# A minibinder for the FDX-ACB domain of phenylalanine–tRNA ligase

The starting design is an 87-residue helical minibinder set against the FDX-ACB domain of the phenylalanine–tRNA ligase beta subunit from Anaeromyxobacter dehalogenans. All structures and binding outcomes here are computed, not measured.

Target sequence: PRLPAVLRDVAVVVEDAVTAAAVEALVREEPLVEAVILFDVYKGAPLPAGRKNLALAITYRAPDRTLTDAEADAAHGRIVARLRERVGAELR

Starting design: GEKFDAEAFMKDRVEIHAELFKENPKIIEAIKNGKIDLKDYVKELMKKSEKNDMKFLETEEDKKALKEDSPKHFDKMVEAFKKVLEQ

The two are predicted to dock like this:
């Protein structure tokens, strides 16, 4: 049986040229990520033209232990930082 | 300046969510294998998407319109996802 997962959602605003696939790939670079699902895309006011919001559901799981919320939050923070640095993502 | 049209907005969201669902083969497999119930998945998805969409609505009138209209599209969303599963 699998150990429990920790689930976190994140929404990021990126330029239109940034693909969902690129964002998902960056999320998957984090070792504790088991799955990432893009569940919503938003374009329109009040976002500026050329920007879109991507909403992601991320599943965190370790093979050898149950993650604490603090461990998942740390991984989530690293993902947010990576998205900001690599694709200019802004959090909503 | 056009008034927010929740019905038109939600019709677009059904199409958007069906297209996003196509891109999630592991979720599709889990539903086909009975590990995830389709209607439960759609209910949770619509709840999360509504919460996300609310961040972008500026008036309480628009937020109320979306909350009232969103549930009316549940059956259409389920049917759209069933069509994806048939592919």
């Amino acid at each position: 049986p699998r150990l429990p997962a920790v689930l976190r959602d994140v929404a990021v605003v990126v330029e239109d040229a940034v693909t969902a696939a690129a964002v998902e790939a960056l999320v998957r670079e984090e070792p504790l990520v088991e799955a990432v699902i893009l569940f919503d895309v938003y374009k329109g006011a009040p976002l500026p033209a050329g920007r879109k919001n991507l909403a992601l559901a991320i599943t965190y799981r370790a093979p050898d232990r149950t993650l604490t919320d603090a461990e998942a939050d740390a991984a989530h923070g690293r993902i947010v930082a990576r998205l900001r640095e690599r694709v200019g993502a802004e959090l909503r | 300046g056009e008034k927010f049209d929740a019905e038109a907005f939600m019709k677009d969201r059904v199409e958007i969510h069906a297209e996003l669902f196509k891109e999630n083969p592991k979720i599709i497999e889990a539903i086909k294998n009975g590990k995830i119930d389709l209607k439960d998945y759609v209910k949770e998805l619509m709840k999360k998407s509504e919460k996300n969409d609310m961040k972008f609505l500026e008036t309480e009138e628009d937020k109320k319109a979306l909350k009232e209209d969103s549930p009316k599209h549940f059956d259409k969303m389920v049917e759209a996802f069933k069509k994806v599963l048939e592919q």

The binder sits over the target strand running from Ile37 to Tyr42. Its helix 1 presents Phe9, Arg13, His17 and Leu20 to that strand, and helix 2 adds Ile27. On helix 3, Leu45 and Lys48 cover target Phe39, while Phe56 lies among target Tyr42, Pro46, Leu47, Asn53 and Arg92. Below, residues belong to the binder unless marked as the target's.

## Design 1: Leu20→Met, Ser49→Arg

Calculations indicate that Leu20→Met with Ser49→Arg disfavors complex formation, so the start remains the running best. Met20 keeps leucine's contacts with target Leu38, Phe39 and Asp40 but loses target Val41. On helix 3, Arg49 presses against target Asp40, which serine only grazes. Among other shifts, Arg13 loses its hydrogen bond to the target backbone, so the longer side chains may unsettle their neighbors.

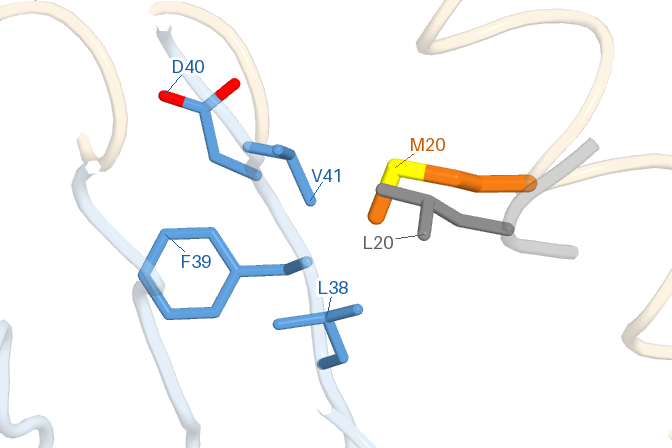
Leu20→Met, with the old side chain in gray, the new in orange, and target Leu38, Phe39, Asp40 and Val41 in blue. In every panel, a dashed line is a polar contact in that particular model; the text counts only contacts that most of the models share.

## Design 2: His17→Leu, Leu20→Phe, Leu45→Glu, Phe56→Ile

The computed result for these four replacements is far weaker binding, and none is kept. No reliable pose emerges, so contacts cannot explain the loss. Chemically, Leu17 cannot reproduce histidine's hydrogen bond to the backbone of target Phe39, and Glu45 puts a charge where leucine covers that residue.

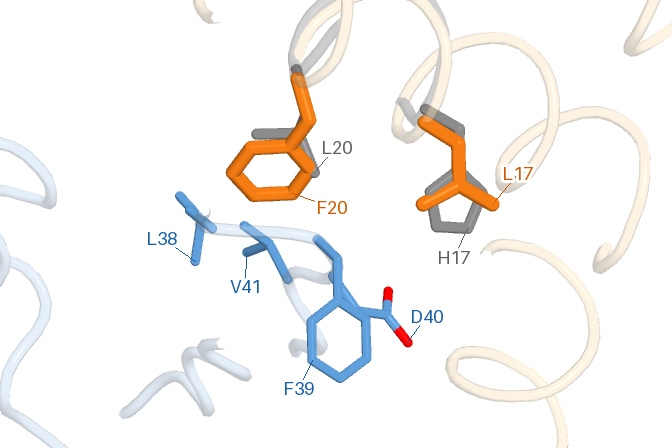
Leu20→Phe and His17→Leu, laid onto the earlier design's pose beside target Leu38 to Val41.

## Design 3: Ile16→Asn

Between the running best and the Ile16→Asn variant, neither is predicted to be clearly the better binder. On helix 1, isoleucine only brushes target Val41, whereas asparagine hydrogen-bonds to its backbone and to target Asp40. The cost of stripping water from these polar groups may cancel the gain. Ile16 stays.

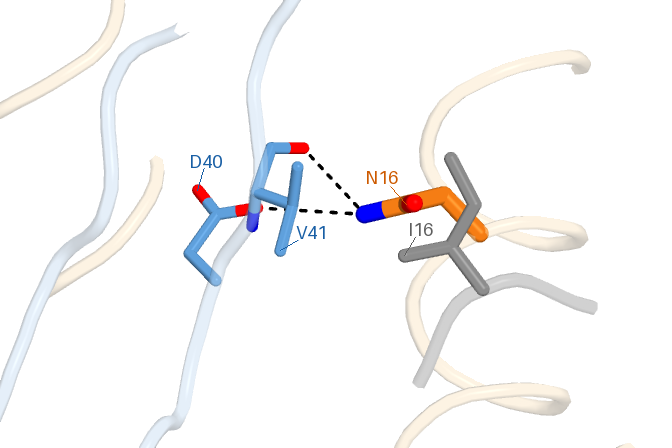
Ile16→Asn beside target Asp40 and Val41.

## Design 4: Gly1→Ser, Leu20→Val

Once Gly1→Ser and Leu20→Val are made, the modelled interaction is strengthened, and this becomes the running best. Val20 keeps target Leu38, Phe39 and Val41 but no longer lies against the charged target Asp40. Ile16 now meets target Val41 and Asn24 bonds to the backbone of target Leu38, though Asn52 loses its bond to target Asn53. A smaller residue may let the helix settle more comfortably. Position 1 has no stable target contact, but neither replacement is tested alone.

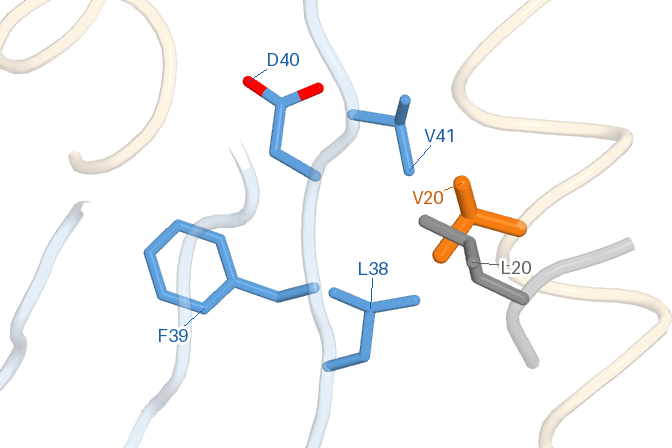
Leu20→Val against target Leu38 to Val41.

## Design 5: Lys55→Asp

For the Lys55→Asp variant, the predicted verdict is an improved binder, and it is carried forward. On helix 3, lysine rests against Arg92 in a target loop, while aspartate hardly reaches it. No salt bridge appears, so the likely benefit is relief of repulsion between positive charges.

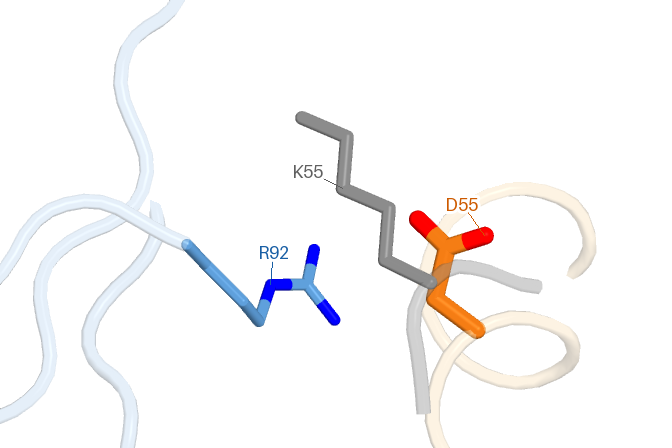
Lys55→Asp near target Arg92.

## Design 6: Asn52→Val, Asp53→Met

Calculations indicate that Asn52→Val with Asp53→Met favors complex formation, and both join the running best. On helix 3, Val52 fits against target Phe39 and Ala55, which asparagine only skims. Met53 removes a negative charge near target Asp40 and reaches target Tyr42. Elsewhere, Asp55 gains a backbone hydrogen bond with target Arg92, and Val20 loses target Val41. Better nonpolar packing and reduced repulsion may both contribute.

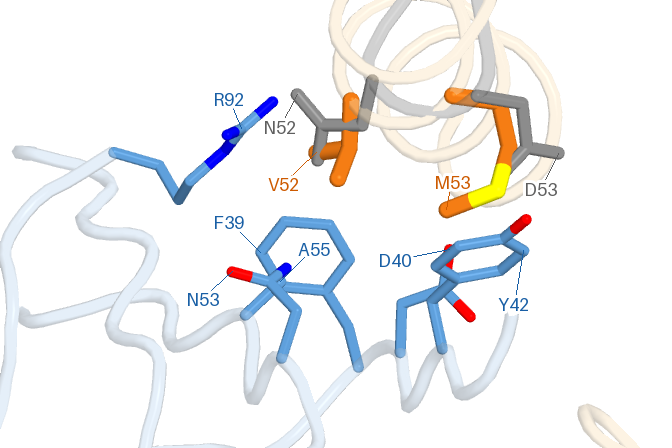
Asn52→Val and Asp53→Met among target Phe39, Asp40, Tyr42 and Ala55.

## Design 7: Arg13→Gln, Ser49→Ala

Computed binding for Arg13→Gln with Ser49→Ala is far weaker, and the pair is dropped. In the running best, target Asp40 takes a salt bridge from Arg13 and a hydrogen bond from Ser49, and Arg13 also bonds to the backbone of target Val41. Gln13 and Ala49 make only glancing contacts, probably leaving the carboxylate short of partners.

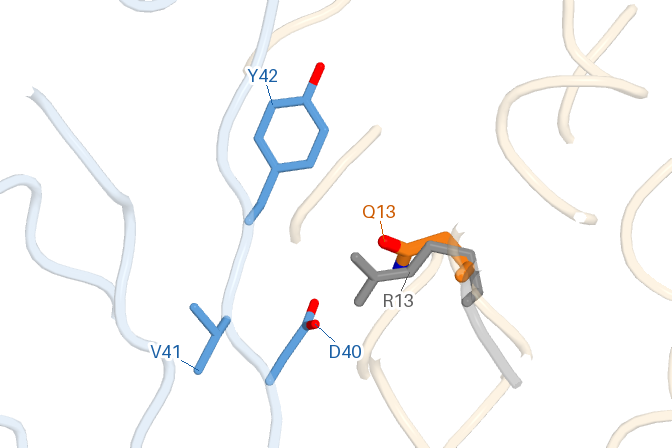
Arg13→Gln beside target Asp40, Val41 and Tyr42.

## Design 8: His17→Trp, Phe56→Tyr

Of the running best and this double variant, the running best is predicted to bind far better, and it stands. Trp17 bonds to target Asp40 in place of histidine's bond to the backbone of target Phe39. Tyr56 reaches target Val13 and bonds to target Asn53, but leaves target Tyr42 and Pro46. Val52 also trades target Phe39 and Ala55 for target Ala11, suggesting that the larger rings shift the fit.

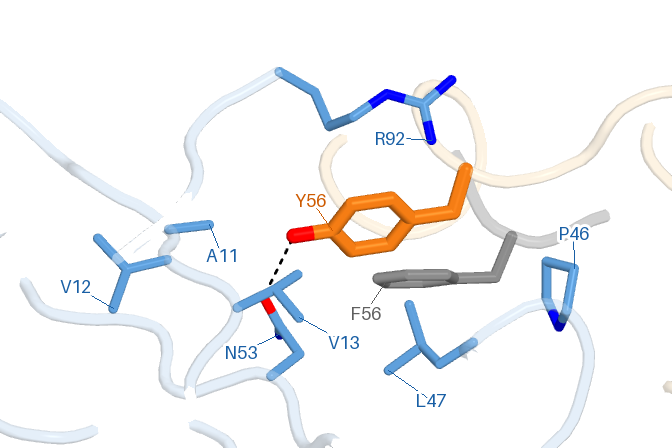
Phe56→Tyr among target Val13, Pro46, Leu47, Asn53 and Arg92.

## Design 9: His17→Lys, Val52→Met

Once His17→Lys and Val52→Met are made, the predicted interaction is undermined, so neither is kept. Lys17 gains a salt bridge with target Asp40 but gives up the bond to the backbone of target Phe39. Met52 keeps target Ala55 and exchanges target Phe39 for target Ala11. The new charge pair apparently does not repay these losses.

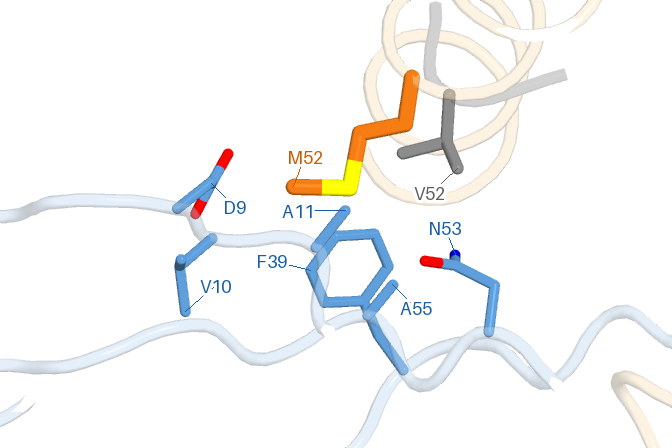
Val52→Met near target Ala11, Phe39 and Ala55.

## Design 10: Val20→Leu, Leu45→Asn, Val52→Asn, Met54→Ala

The computed verdict on these four replacements is an impaired binder, leaving the running best unchanged. Leu20 regains target Asp40 and Val41, while Asn24 loses its bond to the target backbone. Asn52 bonds to target Asp40 and Asn53, but neither it nor Asn45 maintains the packing against target Phe39. Position 54 stays off the interface. Uncovering the aromatic ring plausibly costs more than the polar bonds return.

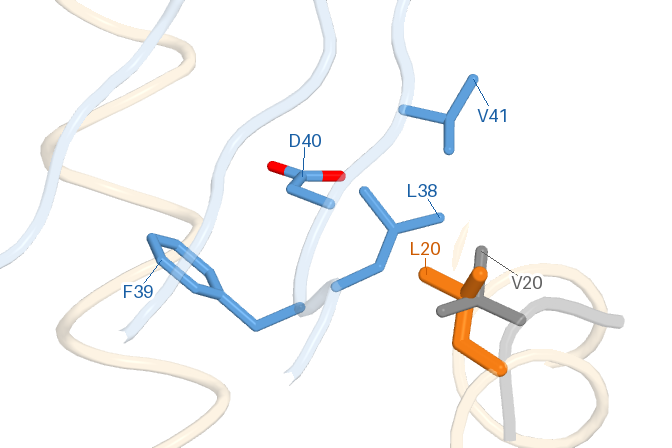
Val20→Leu against target Leu38 to Val41.

## Design 11: Arg13→Glu, Ile16→Trp, Ile27→Leu, Phe56→Tyr

Calculations indicate that these four replacements strongly disfavor complex formation, and all are discarded. The pose is too uncertain to read contacts from. Glu13 is a reasonable suspect, since it puts a like charge where arginine pairs with target Asp40, but the other replacements may share the blame.

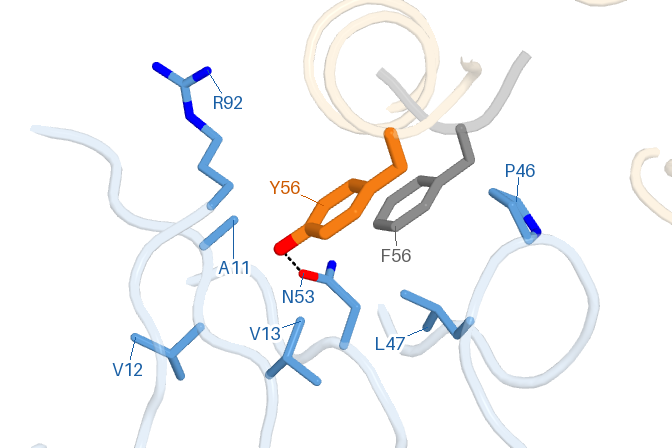
Phe56→Tyr with target Val13, Pro46, Leu47, Asn53 and Arg92.

## Design 12: Leu45→Trp

The computed result for Leu45→Trp is far weaker binding, so leucine stays. From helix 3, tryptophan still covers target Phe39 and even bonds to its backbone. His17, however, loses its own bond to that backbone, and its packing against target Asp40 gives way to a hydrogen bond. The bulky ring seems to displace a more valuable interaction than it supplies.

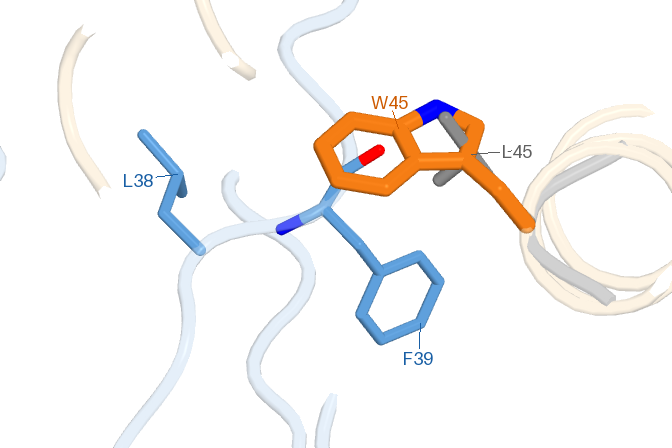
Leu45→Trp beside target Leu38 and Phe39.

## Design 13: Ile16→Leu, Leu45→Phe

Between this double variant and the running best, the predictions favor the running best by a wide margin. Leu16 remains peripheral, and Phe45 still contacts target Phe39. Ser49 gains a bond to the target backbone, but Arg13 and His17 both lose theirs. As with tryptophan, an aromatic ring at 45 may crowd helix 1 off the strand. Neither replacement is kept.

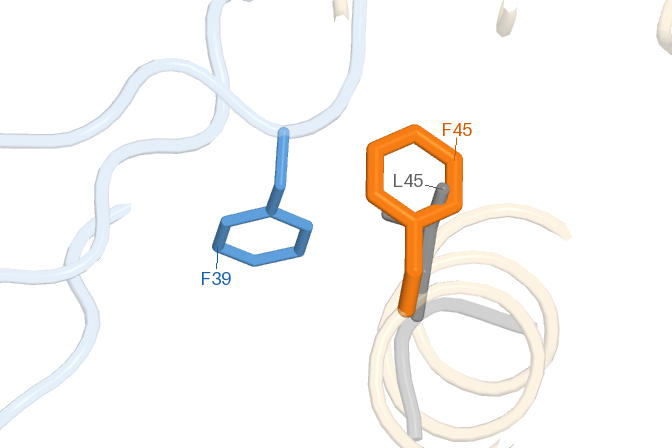
Leu45→Phe against target Phe39.

## Design 14: Phe9→Leu, Ile27→Met

Once Phe9→Leu and Ile27→Met are made, the modelled interaction is severely undermined, and both are dropped. Leu9 loses target Tyr42, and Met27 scarcely reaches target Ile37, where isoleucine packs. Asn24 also loses its bond to target Leu38, and Val52 leaves target Ala55. The binder appears to loosen at both ends of the strand.

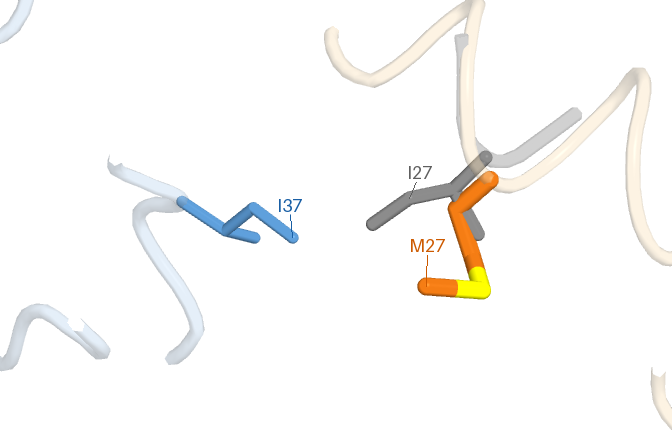
Ile27→Met near target Ile37.

## Design 15: Arg13→His, Phe56→Trp

For Arg13→His with Phe56→Trp, the predicted verdict is a greatly impaired binder, and the running best stands. His13 bonds to target Asp40 and Val41 and touches target Tyr42, but makes no salt bridge. Trp56, like tyrosine earlier, leaves target Tyr42 and Pro46, here reaching target Val13 and Glu90. Lost charge, excess bulk or both could be responsible.

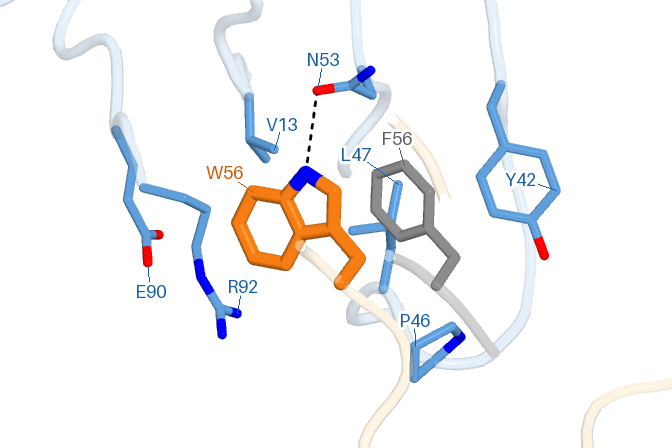
Phe56→Trp among target Val13, Tyr42, Pro46, Asn53 and Glu90.

## Design 16: Glu7→Lys, Phe9→Val, Arg13→Lys, Phe56→Ile

Calculations indicate that these four replacements favor complex formation, and all are kept. On helix 1, position 7 stays clear of the target, Val9 retains target Tyr42, and Lys13 preserves the salt bridge with target Asp40 without arginine's backbone bond. Ile56 holds target Tyr42, Pro46, Leu47 and Asn53 and makes a backbone hydrogen bond with target Arg92. Glu58 gains target Pro46, while Asn24 and Asp55 lose their hydrogen bonds to the target. Compact side chains may seat better, but no single replacement can take the credit, and Ile56 also appears in the much poorer design 2.

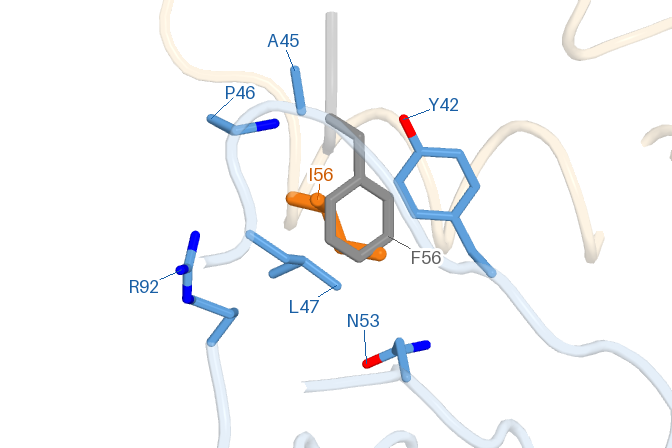
Phe56→Ile among target Tyr42, Pro46, Leu47, Asn53 and Arg92.

## The accumulated replacements

Design 16 is the best overall, with a confidently modelled interface and far better predicted binding than the start. It carries Gly1→Ser, Glu7→Lys, Phe9→Val, Arg13→Lys, Leu20→Val, Asn52→Val, Asp53→Met, Lys55→Asp and Phe56→Ile.

Final design: SEKFDAKAVMKDKVEIHAEVFKENPKIIEAIKNGKIDLKDYVKELMKKSEKVMMDILETEEDKKALKEDSPKHFDKMVEAFKKVLEQ

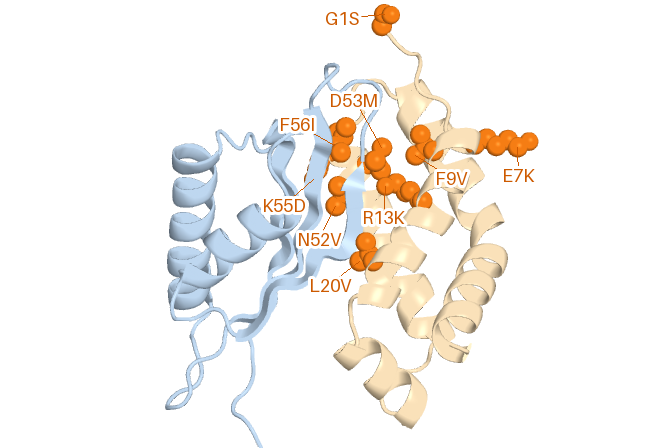
The final complex, with the target in pale blue, the binder in pale orange, and side chains that differ from the start as orange spheres.

## What this target wants

The predictions favor a few well-placed polar anchors: lysine or arginine at 13 and serine at 49 for target Asp40, and histidine at 17 for the backbone of target Phe39. Lys48 pairs with target Asp9, though it is never varied.

Around these anchors, they favor nonpolar side chains of modest size. Val20, Leu45 and Val52 surround target Phe39, and Ile27 meets target Ile37. Val9, Met53 and Ile56 gather at target Tyr42, with Ile56 also holding the adjacent target loop.

The predictions argue against like charges near target Asp40 or Arg92, aromatic or polar residues at 45, tyrosine or tryptophan at 56, and new hydrogen bonds bought at the expense of the His17 anchor. Most of these preferences are inferred from combined replacements. The directly isolated ones are to choose aspartate over lysine at 55 and to avoid tryptophan at 45.